Interviewer: What is the target?

Designer: A ribosomal protein bS18 alanine N-acetyltransferase from a Marinimicrobia bacterium. The site is mainly helical, with neighboring strands and loops.

Interviewer: Here is the target sequence: MIIDGNKKYLNDIIIIEKKIYPQPWSKNHFENDLKHPAGYNKLFIIDDKCVAYLFGYSIKDEFHLNNLSVCKKYQKQGIATLLLNDVIQYSNNSNLSKILLEVRCDNYAAINLYEKFKFEKYSIRKDYYKKGKDAFLYTKSIK

And the starting binder, a nanobody: EVQLVESGGGLVQAGGSLRLSCVASGIGANLKSMAWYRQPPGNERDWVATILRERVYYADSVKGRFTVSRDNAKNTLYLQMNSLEPEDTATYYCWDILENIWGQGTLVTVSS

Numbering is sequential along each chain. What is our evidence?

Designer: Every structure and binding effect here is computed, not measured. Each candidate is built on, and compared with, the best design so far, the incumbent.

Interviewer: The binder's L52, in CDR2, rests against target F44 and L82. True or false: L52D would boost affinity.

Designer: False; predicted affinity falls sharply, and no reliable pose emerges. Burying a charge against hydrophobic side chains is probably too costly.

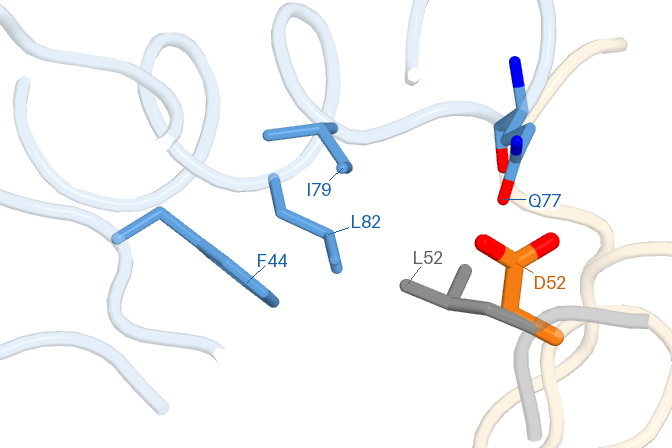
L52D overlaid on the earlier pose near target F44, Q77, I79 and L82, with the old side chain gray, the new one orange and target residues blue. Here and below, any dashes link polar atoms that lie close in one sampled model; some don't hold up in repeat predictions, and the text doesn't count them.

Interviewer: Say we engineer L52V, R53K and Y57E into CDR2. Besides L52's contacts, R53 touches target Q77 and Y57 touches target M1. Gain, loss or no real change?

Designer: A large predicted loss, with no dependable pose. Shortening one hydrophobic side chain and replacing a ring with an acid may strip away packing, but the changes aren't separable.

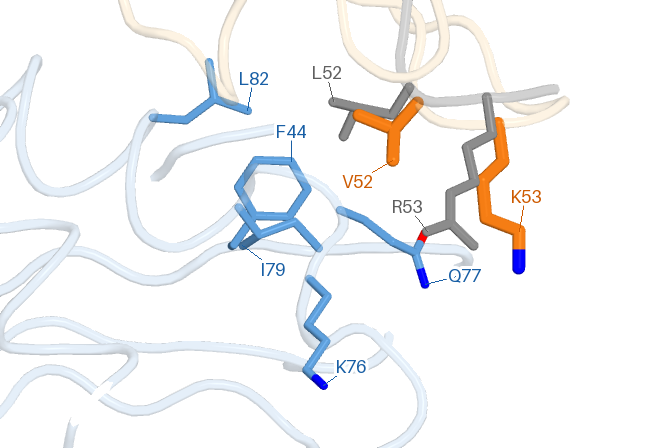
L52V and R53K near target F44, Q77, I79 and L82.

Interviewer: In CDR1, S33 hydrogen-bonds to the backbone of target Q77. Does S33T bind more tightly than the incumbent?

Designer: No; modelled binding is far weaker and the placement uncertain. Threonine keeps the hydroxyl, so its branching close to the backbone may be the obstacle.

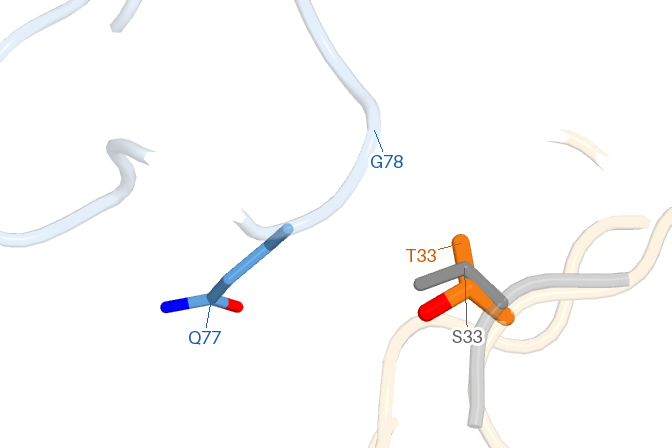
S33T beside target Q77 and G78.

Interviewer: I97, in CDR3, lies against target G78, T81 and L82. In what direction, if any, would I97G move binding?

Designer: Steeply downward in the prediction, which finds no convincing pose. Glycine likely leaves a cavity and loosens the loop.

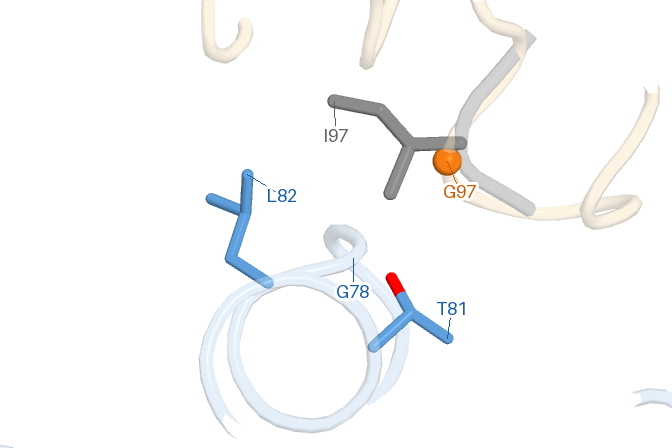
I97G beside target G78, T81 and L82.

Interviewer: Y57 touches only M1 on the target. How would Y57F change the interaction?

Designer: It is predicted to strengthen it. F57 reaches target F44 and I46 as well as M1. The binder's L52 adds target I79, though its E99 loses a salt bridge to target K116. Without the hydroxyl, the ring presumably settles better into this hydrophobic patch. This becomes the incumbent.

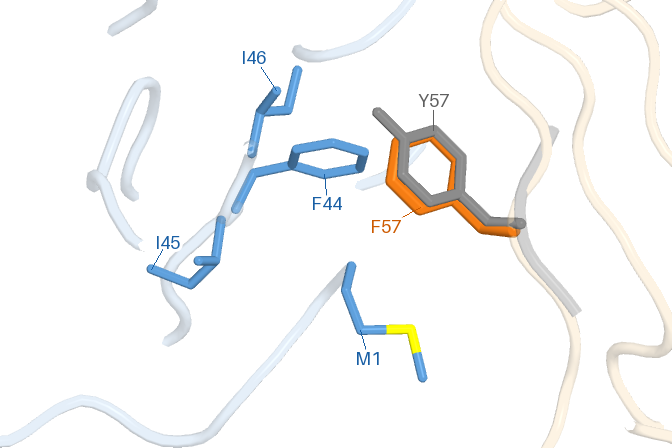
Y57F near target M1, F44 and I46.

Interviewer: L52 now meets target F44, I79 and L82, and I97 still meets G78, T81 and L82. With L52I and I97R, does the binder hold on as well?

Designer: No, it is expected to hold far less well, and no pose is trustworthy. Arginine brings bulk and charge to a largely nonpolar spot, though isoleucine's shape could also matter.

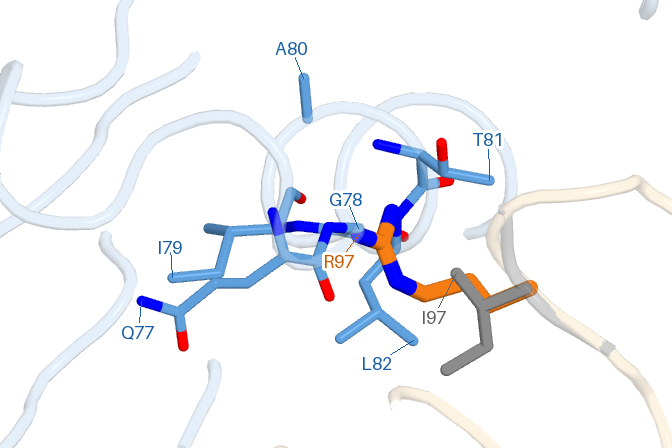
I97R overlaid on the earlier pose near target G78, T81 and L82.

Interviewer: Take V56T, I97L and N100I. V56, in CDR2, has no lasting contact, I97 is as before, and N100, in CDR3, touches target F117. True or false: these boost affinity.

Designer: True, computed affinity rises, and all three carry forward. L97 packs against target T81 and L82, and its backbone hydrogen-bonds to T81. I100 lies against target K116 and F117, while T56 stays uninvolved. Nearby, binder W95 gains target F117, but it and L52 lose L82. Better hydrophobic fit in CDR3 is plausible, though no single change can claim the credit.

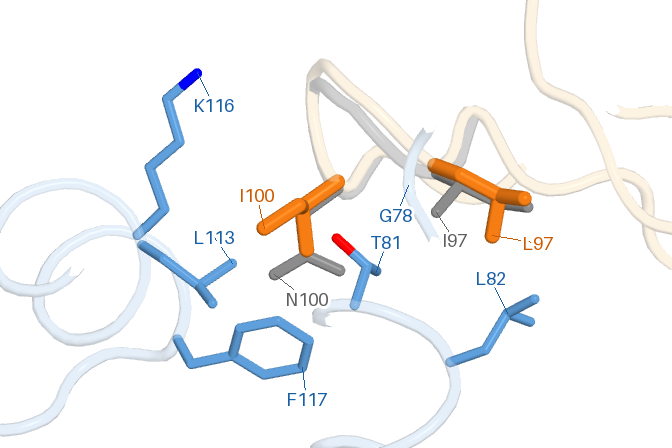
I97L and N100I near target T81, L82, K116 and F117.

Interviewer: Say we introduce R55L and W95H. R55, in CDR2, touches target I46 and forms a salt bridge with D47. W95, in CDR3, meets target T81, N85 and F117. Gain, loss or neither?

Designer: A predicted gain, giving a new incumbent. L55 keeps I46 without the salt bridge, and H95 trades broad packing for a hydrogen bond to N85. Each may suit its partner better, nonpolar with nonpolar and polar with polar, but their contributions are unresolved.

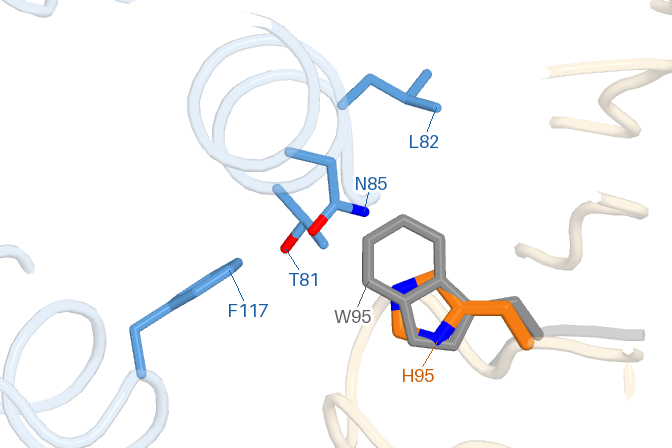
W95H near target T81, N85 and F117.

Interviewer: F57 covers target M1, F44 and I46, L97 holds T81 and L82, and E99, in CDR3, grazes K116. Does the F57W, L97V and E99I candidate bind more tightly?

Designer: No; predicted binding is much weaker. The new residues keep those contacts, and V97 adds target G78. However, binder L52 loses target F44, and R53 loses Q77. The larger ring might displace CDR2, although the contacts hardly explain so large a drop.

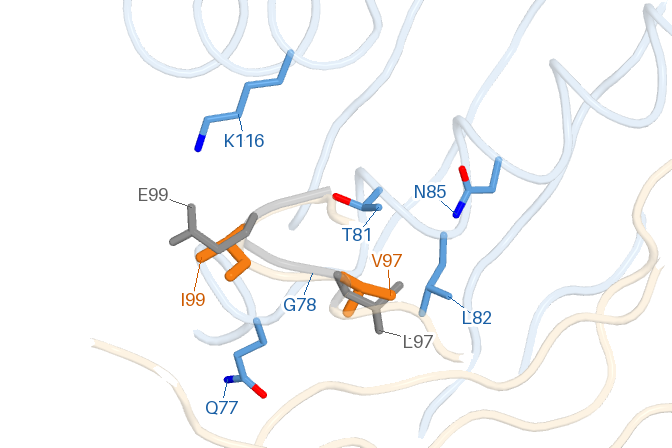
L97V and E99I near target G78, T81, L82 and K116.

Interviewer: R53 leans on target Q77, and its CDR2 neighbor Y58 brushes target M1. Which way, if any, would R53Q and Y58F move binding?

Designer: Neither; modelled binding stays about level, so the incumbent stands. Q53 only skims Q77, F58 still brushes M1, and binder L52 loses target F44. Arginine's charge seems dispensable here.

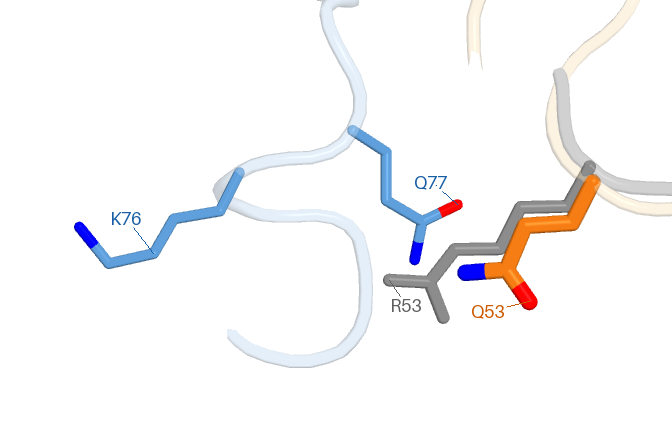
R53Q beside target K76 and Q77.

Interviewer: How would R53K, L55P and I100Q change the interaction? The present residues touch target Q77, I46, and K116 with F117, respectively.

Designer: They are predicted to weaken it greatly. K53 and P55 make no stable contact, and binder L52 loses target F44. Q100 keeps both partners. Proline may distort CDR2, and glutamine may suit F117 less well.

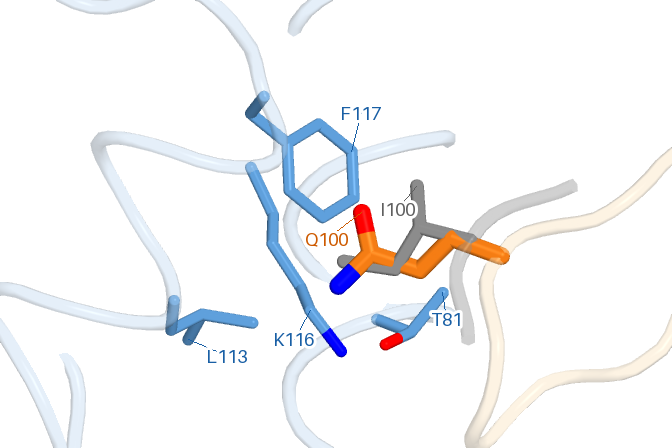
I100Q near target K116 and F117.

Interviewer: L52 sits against target F44 and I79, and F57 against M1, F44 and I46. With L52V and F57L, does the binder hold on as well?

Designer: No, the computed hold is weaker. V52 touches target Q77 instead, and L57 keeps only F44, although binder I100 gains target T81. The smaller side chains apparently leave the hydrophobic patch underfilled.

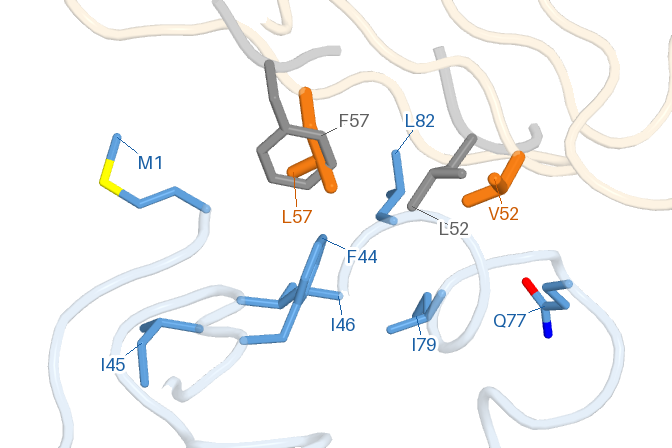
F57L and L52V near target M1, F44, I46, Q77 and I79.

Interviewer: In CDR3, L97 meets target T81 and L82, E99 grazes K116, and I100 meets K116 and F117. True or false: L97F, E99S and I100Y boost affinity.

Designer: False; expected affinity plunges, and no credible pose appears. The added rings may crowd the target's helices.

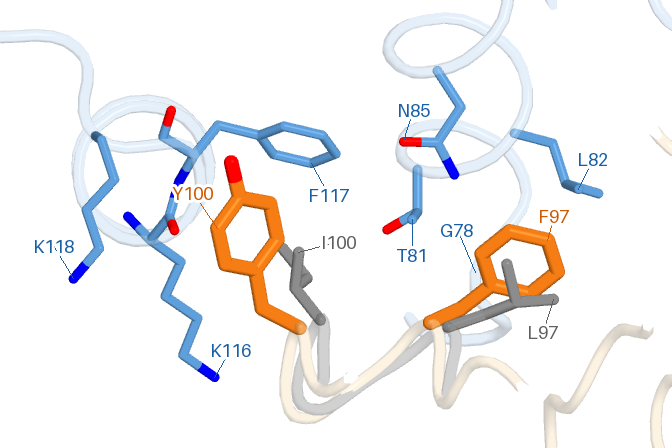
I100Y and L97F overlaid on the earlier pose near target T81, L82, K116 and F117.

Interviewer: Say we make R53G and H95W, where R53 touches target Q77 and H95 hydrogen-bonds to target N85. Gain, loss or no real change?

Designer: A predicted loss. G53 lets go of Q77, and W95 packs against target T81, N85 and F117. Binder E99 regains its salt bridge to K116, and I100 reaches T81. Those additions seemingly cannot offset the lost hydrogen bond, a floppier CDR2, or both.

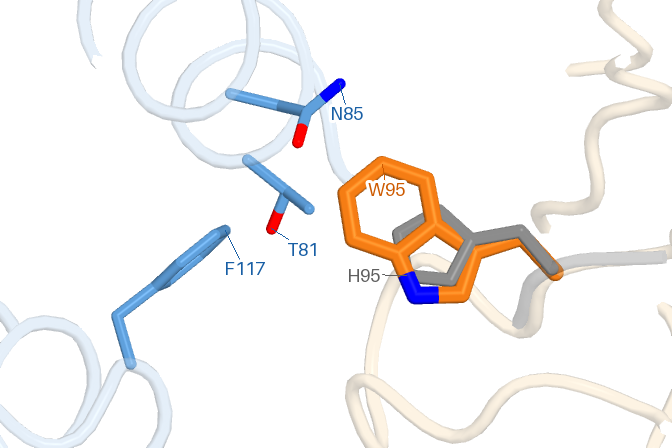
H95W near target T81, N85 and F117.

Interviewer: L98, in CDR3, touches target Q77, while E99 just reaches K116. Do L98I and E99D give tighter binding?

Designer: No, predicted binding is essentially unchanged, and the incumbent stays. I98 and D99 make the same contacts, probably because both swaps preserve the chemistry.

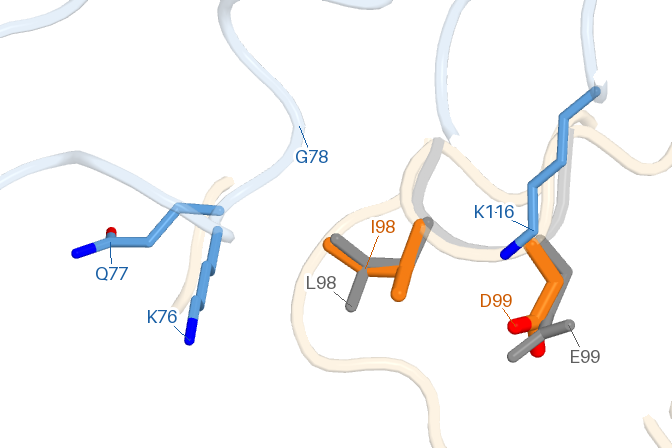
L98I and E99D near target Q77 and K116.

Interviewer: S33 bonds to the backbone of target Q77, L98 rests on that residue, and T50, in CDR2, grazes target L82. In what direction, if any, would S33N, T50P and L98F move binding?

Designer: Downward, by prediction. N33 touches Q77 without the hydrogen bond, and P50 packs against L82. F98 spreads over target K76, Q77 and G78, and its backbone bonds to K116. Other contacts appear too, but the missing serine bond or strain from proline may outweigh them.

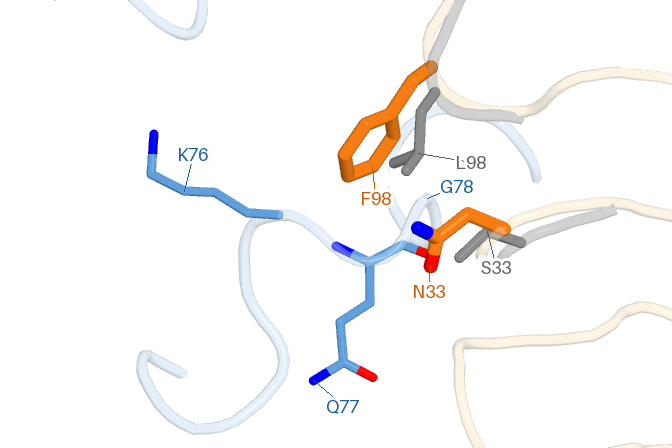
L98F and S33N near target K76, Q77 and G78.

Interviewer: How would R53N, H95W and L97V change the interaction? R53 touches target Q77, H95 bonds to N85, and L97 packs against T81 and L82 with a backbone bond to T81.

Designer: They would weaken it substantially in the model. N53 scarcely reaches Q77. W95 covers target T81, L82, N85 and F117, and V97 adds G78, but both hydrogen bonds disappear. The extra packing may be a poor substitute.

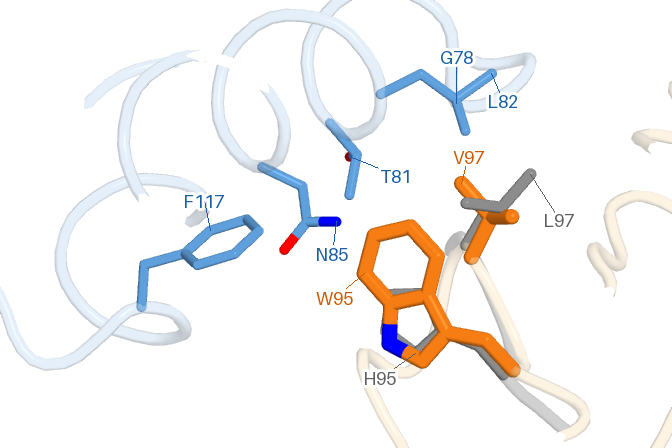
L97V and H95W near target G78, T81, L82, N85 and F117.

Interviewer: S33 has its bond to target Q77, and L52 its contacts with F44 and I79. With S33F and L52E, does the binder hold on as well?

Designer: No, the predicted hold is far poorer, with no well-defined pose. A bulky ring replaces a small hydrogen-bond donor and an acid faces hydrophobic residues; either could be responsible.

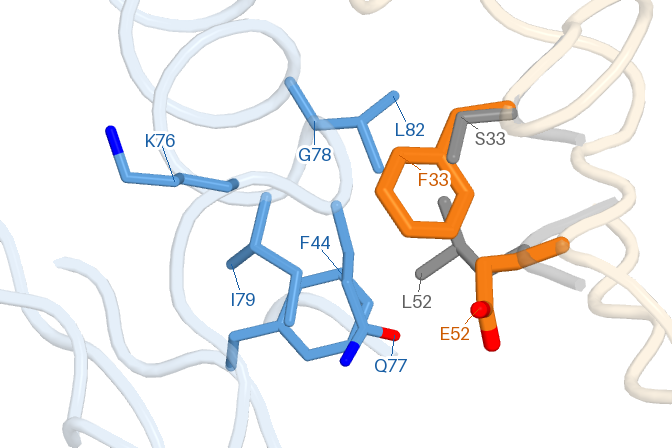
L52E and S33F overlaid on the earlier pose near target F44, Q77 and I79.

Interviewer: Which design comes out best overall?

Designer: The one carrying R55L, V56T, Y57F, W95H, I97L and N100I. It has a confidently modelled interface and is predicted to bind far better than the start.

Its sequence is: EVQLVESGGGLVQAGGSLRLSCVASGIGANLKSMAWYRQPPGNERDWVATILRELTFYADSVKGRFTVSRDNAKNTLYLQMNSLEPEDTATYYCHDLLEIIWGQGTLVTVSS

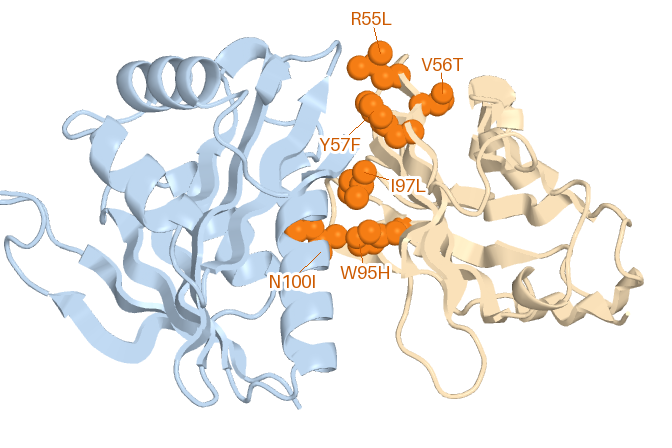
The final complex, with the target pale blue, the binder pale orange and side chains differing from the start as orange spheres.

Interviewer: So what does this target want from a binder?

Designer: The predictions favor hydrophobic cover over target M1, F44, I46 and I79, supplied by binder L52, L55 and F57. In CDR3, they favor L97 against target T81 and L82, and I100 against K116 and F117. Hydrogen bonds complete the fit, from binder S33 to target Q77's backbone and from binder H95 and framework Y37 to target N85. Framework E44 and R45 also engage target K143 and Q89, respectively.

Similar side chains appear tolerated at binder positions 98 and 99, as does glutamine at 53. The clearest things to avoid are an acid at 52, threonine at 33 and glycine at 97. On evidence from combined changes, the predictions also disfavor resizing F57, proline in CDR2, and aromatic bulk at 33, 97 or 100. Well-matched shape and polarity appear to matter more than added contacts.